# Designing a minibinder for methylated-DNA--protein-cysteine methyltransferase

The target is methylated-DNA--protein-cysteine methyltransferase.

Target sequence: MQTVSYYNSPIGKILLASDEQGLIGLWLDTDRYYGDNLDKEYSEGGNKYLASAKKWLDIYFQGKEPDFTPQLHLIGTDFQKRVWQALLKIPYGMTTTYKDIAVQAAKDKDHLPIRAAGGAIGRNHICIIIPCHRVVGVNHNLTGYGGGIDKKIQLLKLEGVDINQFKEP

Starting binder sequence: NRLEEEALAIAKDLVANAKTIAQKRIFAAISYDVLTAMGAGPEEKRRLYQEARGLAEEFLREFPGEKELARTARRLLEVINRRLQ

A model of the two together, with the target as the first chain:
């Protein structure tokens, strides 16, 4: 059974979702794929996974790097999961490229799935905690973000990234 | 562009007034496409507005009893159609 709750953040209202295995969703109300990991039927309430996510967000929005990761339940294809796990390795306050993520997600280094990795990055169900906002294009191009470019800029600024070095798409 | 700014304002209004997660899923996608289109080249801009139009039509089909939101969604369709001309 999936359970949802809400978190009020400085950048907008966040929808949180979990199942019995962990956190399955974190969406800003501007997210292109808002709520896309939810079944038709779910309950509203609380549990240990939603509480852990809220604690993580409290620390994060104070401008600090949380020293733990909530228990996540990644739901997707094997390729999507490899992409999302690569995203989790991007250090707080740093950025990487779509190509670098594609290299980490590829089974075969001679066939880099850059376009597919971009698709998987955009389909991230657990925004912020899985830091898709830290992926940028070549030549310091900010590119798109599932929650909108304005939110990407706000998240990067919060983490101490100098956004003046980037070009908007 | 005045039509582009109007479309974004309407899309944001839809998001703010969504009553269910299912409604917000559709409206958030519309808002994302409209905002992205404002910074896109002509061919991608057209594709994004066409996608946003399809999403607004989906809302109207899936939620026929939503009188106020439907009026707003139809306003968005009119603005998008004018922009696509």
């Amino acid at each position: 059974m999936q359970t949802v709750s809400y978190y009020n953040s400085p950048i907008g209202k966040i929808l949180l979702a979990s199942d019995e295995q962990g956190l399955i969703g974190l969406w800003l109300d501007t997210d292109r794929y808002y709520g896309d990991n939810l079944d038709k039927e779910y309950s509203e309430g609380g549990n240990k996974y939603l509480a852990s996510a809220k604690k993580w967000l409290d620390i994060y929005f104070q401008g600090k790097e949380p020293d733990f990761t909530p228990q996540l339940h990644l739901i997707g294809t094997d390729f999507q999961k490899r992409v999302w796990q690569a995203l989790l390795k991007i250090p707080y306050g740093m950025t990487t490229t779509y190509k670098d993520i594609a290299v980490q997600a590829a089974k075969d280094k001679d066939h880099l799935p850059i376009r597919a990795a971009g698709g998987a990055i955009g389909r991230n169900h657990i925004c912020i905690i899985i830091p898709c906002h830290r992926v940028v294009g070549v030549n310091h191009n900010l590119t798109g973000y599932g929650g909108g470019i304005d939110k990407k800029i706000q998240l990067l600024k919060l983490e101490g990234v100098d956004i003046n070095q980037f070009k908007e798409p | 562009n005045r039509l582009e700014e109007e479309a974004l304002a309407i899309a944001k209004d839809l998001v703010a007034n969504a009553k269910t997660i299912a409604q917000k899923r559709i409206f958030a996608a519309i808002s994302y496409d409209v905002l992205t289109a404002m910074g896109a080249g002509p061919e991608e801009k057209r594709r994004l507005y066409q996608e946003a139009r399809g999403l607004a039509e989906e809302f109207l089909r899936e939620f026929p009893g939503e009188k106020e939101l439907a009026r707003t969604a139809r306003r968005l369709l009119e603005v998008i159609n004018r922009r696509l001309q």

All structures and binding outcomes described here are computed predictions, and none comes from an assay.

## Helix 2 and the neighboring helix 1

The starting design serves as the first parent sequence. The first mutant puts serine in place of Ala29, in the binder's second helix, and computed binding goes down sharply. Alanine packs against target Arg32, whereas serine makes a hydrogen bond to that residue's backbone. Nearby, binder Tyr32 loses its contact with target Gly146. A hydroxyl group must give up water to enter an interface, and the new bond may not repay that cost along with the lost packing. Ala29 stays.

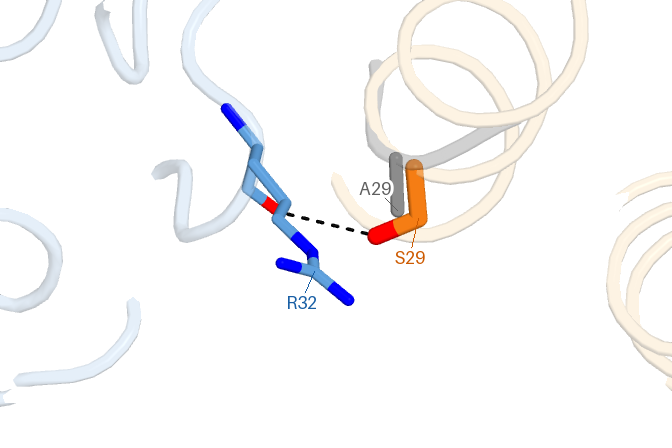
Serine (orange) in place of binder Ala29 (gray), with target Arg32 (blue). Throughout, dashed lines are the polar contacts of just the one model drawn; a bond that most other predictions lack is treated as absent in the text.

The next mutant carries two edits early in helix 2, valine in place of Ile21 and alanine in place of Lys24. It is a far poorer predicted binder. In the parent sequence, Ile21 nestles among target Leu15, Tyr34, Leu38 and Tyr42, while Lys24 lies against target Asp29 and Tyr34. With these side chains shortened, the calculation cannot place the binder reliably. Lost packing is a likely cause, although the effects of the two edits cannot be separated.

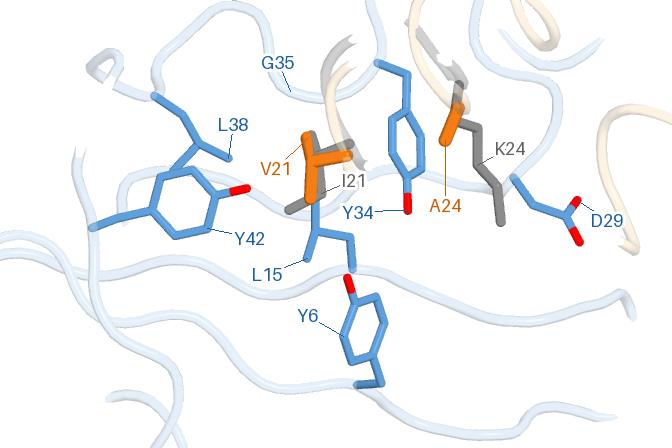
Valine in place of binder Ile21 and alanine in place of Lys24, with target residues including Leu15, Asp29, Tyr34, Leu38 and Tyr42.

With asparagine in place of Arg25, also in helix 2, the binder ranks lower. Arginine hydrogen bonds to the backbone of target Tyr34 and Gly35, and asparagine keeps only the link to Tyr34. The shorter amide probably cannot span as much of this loop as arginine does with its long reach and broad array of hydrogen bond donors.

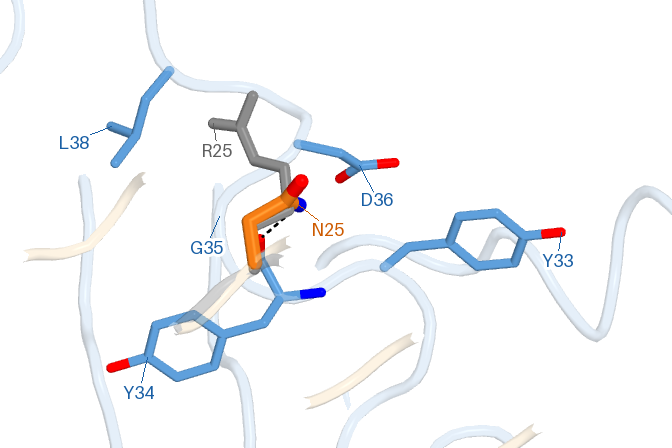
Asparagine in place of binder Arg25, with target Tyr33, Tyr34, Gly35, Asp36 and Leu38.

A mutant combining isoleucine in place of Val15, in helix 1, with glutamate in place of Ala29 is disfavored by the calculation. Isoleucine keeps valine's contact with target Asp29 and also reaches Thr30. Glutamate, however, only grazes target Arg32, and the salt bridges to that arginine from binder Asp33 and Glu51 disappear. The added acid may disturb the existing charge pairing, though this mutant does not isolate either edit. The parent sequence is still the starting design.

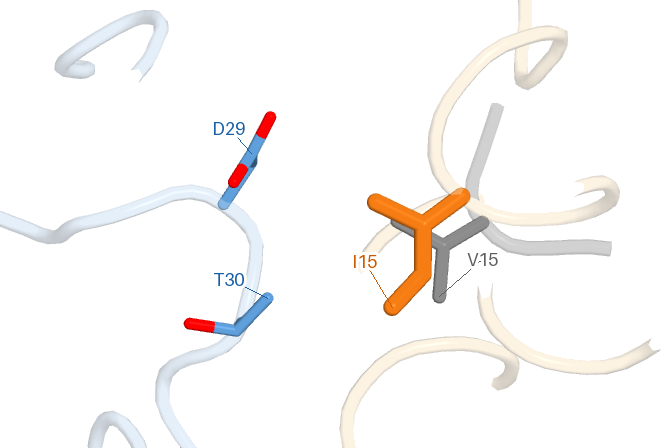
Isoleucine in place of binder Val15, with target Asp29 and Thr30.

## Helices 2 and 3 around target Arg32

Phenylalanine in place of Tyr32, in the binder's helix 2, comes together with methionine in place of Leu55, in helix 3. This mutant is predicted to bind more tightly. Without its hydroxyl, the ring still rests against target Arg32 and Gly146, though no longer against Gly148. Met55 packs against target Arg32, where leucine had no lasting contact with the target, and binder Asp33 adds packing to its salt bridge with the same arginine.

Arginine has a hydrocarbon stem and a flat head that can both lie against nonpolar groups, so a snugger enclosure of target Arg32 is a plausible explanation. Neither edit can be credited alone, and both pass into the new parent sequence.

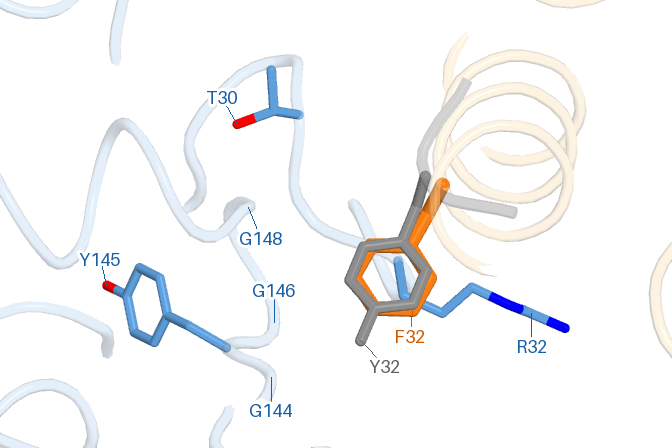
Phenylalanine in place of binder Tyr32, with target residues including Thr30, Arg32, Tyr145, Gly146 and Gly148.

With isoleucine in place of Glu51, in helix 3, computed binding goes up. Glutamate forms a salt bridge with target Arg32, while isoleucine hardly meets that residue, so the contacts do not explain the gain. One possibility is that binder Asp33 already satisfies the arginine's charge, leaving little reward for drawing another carboxylate out of water. Ile51 joins Phe32 and Met55 in the parent sequence.

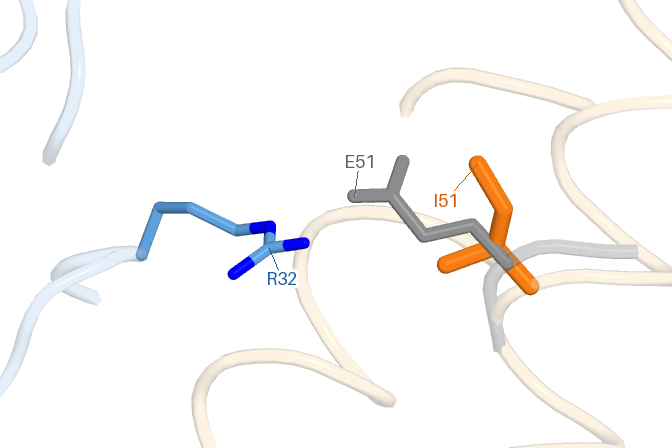
Isoleucine in place of binder Glu51, with target Arg32.

Glutamine in place of Ala29 gives a mutant that ranks far lower. Like alanine, glutamine packs against target Arg32, but contacts change elsewhere: binder Arg25 now touches target Asp36, and binder Val15 parts from target Asp29. Such distant changes suggest that the longer side chain can be accommodated only by altering how the helices sit on the target.

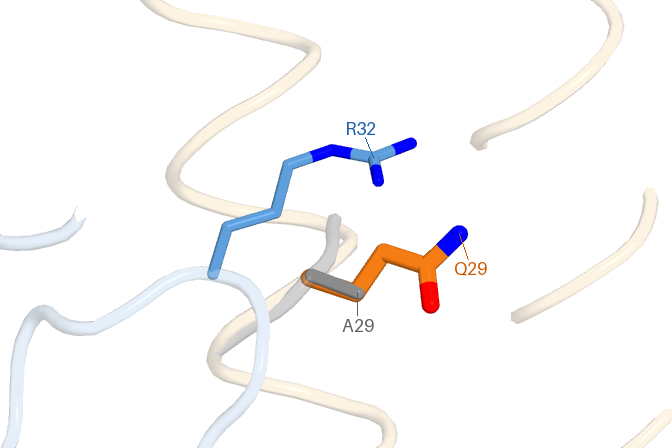
Glutamine in place of binder Ala29, with target Arg32.

Tryptophan in place of Met55 is strongly disfavored by the calculation. In the current parent sequence, Met55 makes only glancing contact with target Arg32, and tryptophan does no more. Binder Arg25 gains some packing against target Tyr34. These contacts do not account for so large a decline, though a rigid indole may fit poorly where flexible methionine can adapt. Met55 is retained.

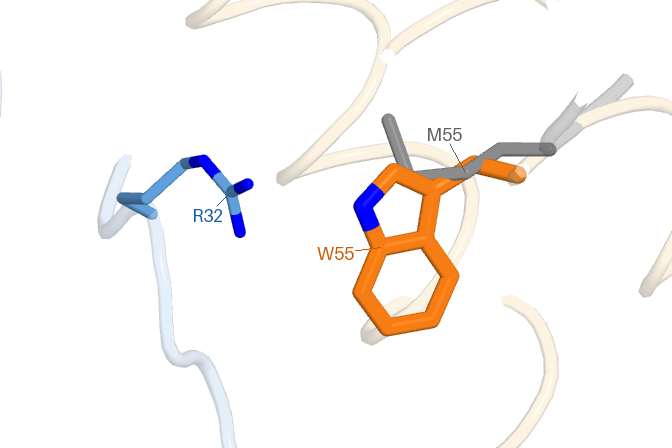
Tryptophan in place of binder Met55, with target Arg32.

The next mutant has glycine in place of Ala29 and tyrosine in place of Phe32, and it is a poorer predicted binder. Lacking alanine's methyl group, glycine scarcely contacts target Arg32. The restored tyrosine keeps the ring's packing against target Arg32 and Gly146 and adds a hydrogen bond to the backbone of target Tyr145. Lost packing, glycine's tendency to loosen a helix and the cost of burying a hydroxyl could each contribute. Neither edit is carried forward.

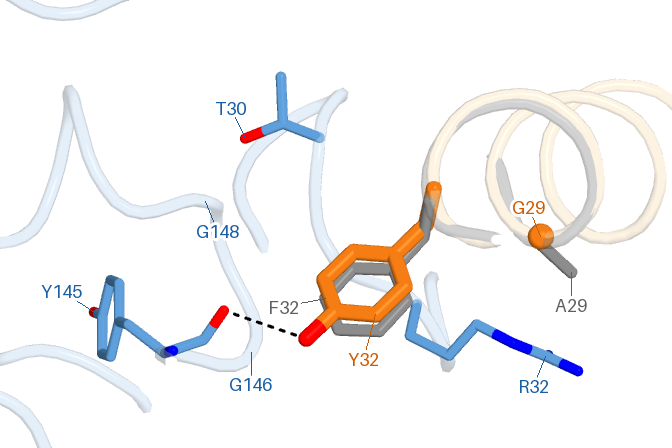
Tyrosine in place of binder Phe32 and glycine in place of Ala29, with target Thr30, Arg32, Tyr145, Gly146 and Gly148.

## Along the contact face of helix 2

With leucine in place of Lys24, the binder is predicted to bind much more weakly. Lysine lies along target Asp29 and Tyr34, but in the mutant the binder shifts position and leucine meets target Leu112 instead. Binder Val15 also loses touch with target Asp29. Lysine's slender chain and positive tip probably suit a site formed by an aromatic ring and an acid, and so may help to hold the binder in register.

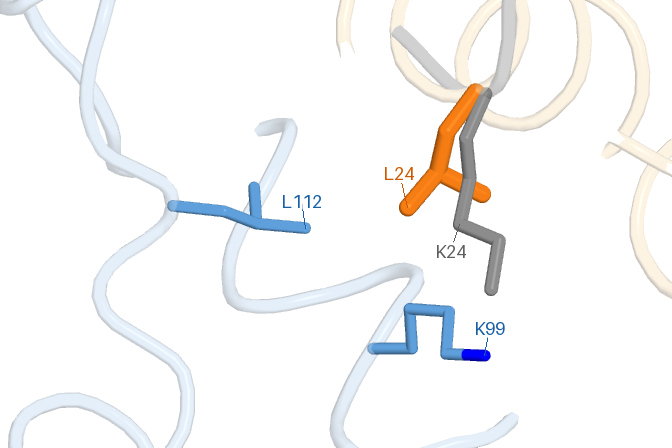
Leucine in place of binder Lys24, with the old binder laid onto the new pose and target Lys99 and Leu112 drawn.

Asparagine in place of Arg25 is now paired with leucine in place of Asp33, and computed binding goes down steeply. In the parent sequence, Arg25 bonds to the backbone of target Tyr34 and Gly35, while Asp33 packs against target Arg32 and pairs with its charge. The mutant has no dependable bound arrangement. The asparagine edit ranks lower even by itself in the starting design, so leucine's share is uncertain. With Glu51 already replaced, however, losing Asp33 removes the arginine's remaining salt bridge partner, which plausibly adds to the penalty.

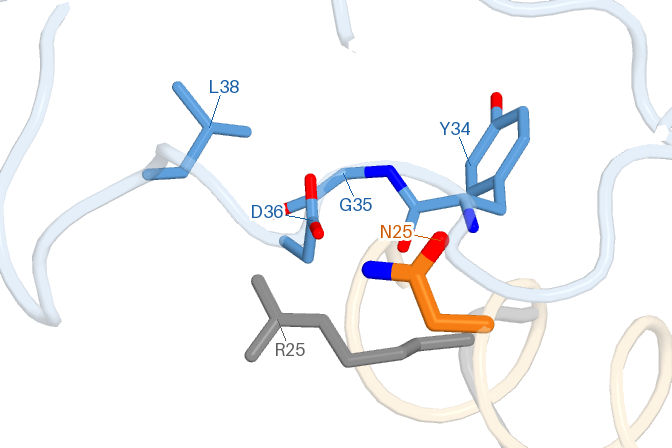
Asparagine in place of binder Arg25, with the mutant laid onto the earlier design's pose beside target Tyr34, Gly35, Asp36 and Leu38.

Glutamate in place of Ala29, this time as a single edit, makes a far poorer predicted binder. Where alanine fits against target Arg32, glutamate leaves the calculation unable to settle on a complex. An acid facing an arginine looks attractive on paper, but charge pairing needs room and suitable geometry. Neutral glutamine is also strongly disfavored here, which points to size as part of the problem. Repulsion from binder Asp33, one helical turn away, may contribute as well.

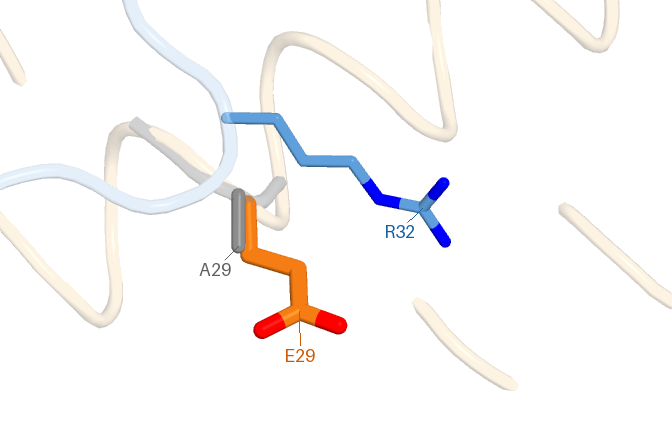
Glutamate in place of binder Ala29, with target Arg32.

A mutant with leucine in place of Arg25 and methionine in place of Ala29 ranks far below the parent sequence. No trustworthy placement on the target emerges, so any explanation rests on the old contacts. Leucine's side chain cannot make arginine's hydrogen bonds to the backbone of target Tyr34 and Gly35, and methionine adds bulk where alanine meets target Arg32. Either edit, or both, could be responsible.

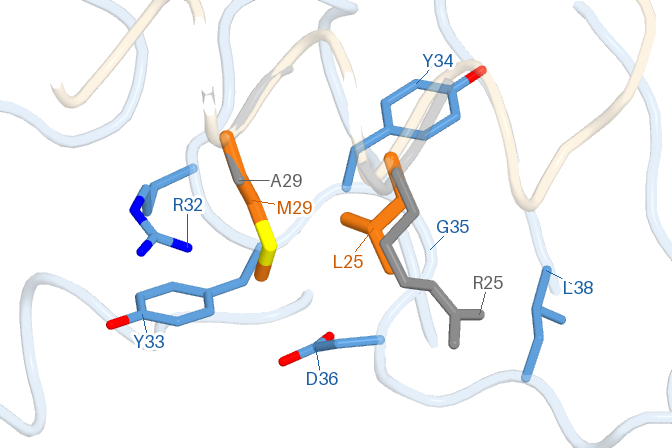
Leucine in place of binder Arg25 and methionine in place of Ala29, with the mutant laid onto the earlier design's pose beside target residues including Arg32, Tyr34 and Gly35.

The calculation strongly disfavors leucine in place of Phe32. The phenyl ring of the parent sequence touches target Arg32 and Gly146, linking separate loops, whereas the leucine mutant cannot be positioned with confidence. Tyrosine and phenylalanine each maintain those contacts, so the site appears to call for a broad, flat ring, and nonpolar character alone seems insufficient.

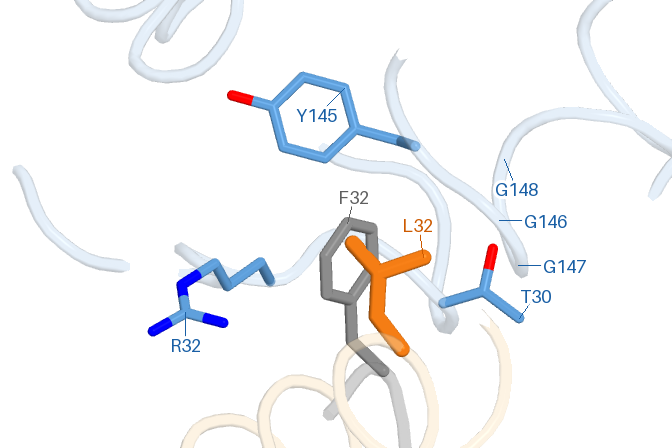
Leucine in place of binder Phe32, with target Thr30, Arg32 and Tyr145 through Gly148.

With leucine in place of Ile21, the mutant is predicted to bind far more weakly. Leucine still touches target Tyr34 and Tyr42 but loses isoleucine's contacts with target Leu15 and Leu38. New packing of binder Arg25 against target Tyr34, and of binder Phe32 against target Tyr145, does not compensate. Because leucine and isoleucine are isomers, the likely cause is shape: branching next to the backbone seems to fill this hydrophobic patch more completely.

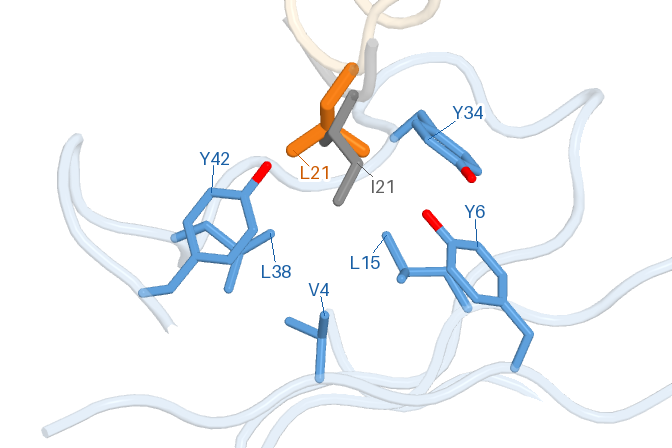
Leucine in place of binder Ile21, with target Val4, Tyr6, Leu15, Tyr34, Leu38 and Tyr42.

## The interface as a whole

The best design overall carries phenylalanine in place of Tyr32, isoleucine in place of Glu51 and methionine in place of Leu55. It ranks far higher than the starting design, and its interface is predicted with confidence.

Final binder sequence: NRLEEEALAIAKDLVANAKTIAQKRIFAAISFDVLTAMGAGPEEKRRLYQIARGMAEEFLREFPGEKELARTARRLLEVINRRLQ

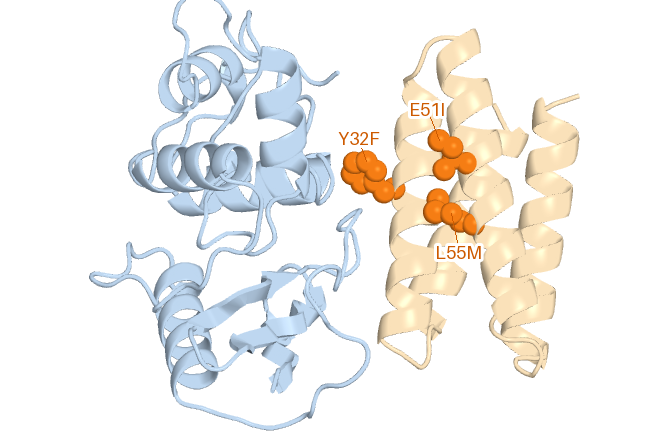
The whole final complex, with the target in pale blue, the binder in pale orange and the side chains that differ from the start as orange spheres.

The predictions favor a binder whose second helix carries most of the interface. Toward one end, they favor isoleucine at position 21 for the hydrophobic patch of target Leu15, Tyr34, Leu38 and Tyr42. Long, basic side chains follow, with Lys24 against target Asp29 and Tyr34, and Arg25 bonding to the backbone of target Tyr34 and Gly35. Binder Val15 adds a contact with target Asp29 from helix 1.

Farther along, the interface centers on target Arg32. Here the predictions favor a small alanine at binder position 29, an aromatic ring at 32 that also reaches target Gly146, and probably an acid at 33. Phenylalanine at 32 is favored in combination with methionine at 55, and isoleucine is preferred to glutamate at 51, although these helix 3 residues end up with little direct contact.

The edits to avoid, by these calculations, are replacing Ala29, exchanging the ring at 32 for leucine, reshaping Ile21, shortening Lys24 or Arg25, and putting bulky tryptophan at 55. An added hydrogen bond or an extra opposing charge does not by itself make a better predicted binder, and close fit appears to matter more at this site.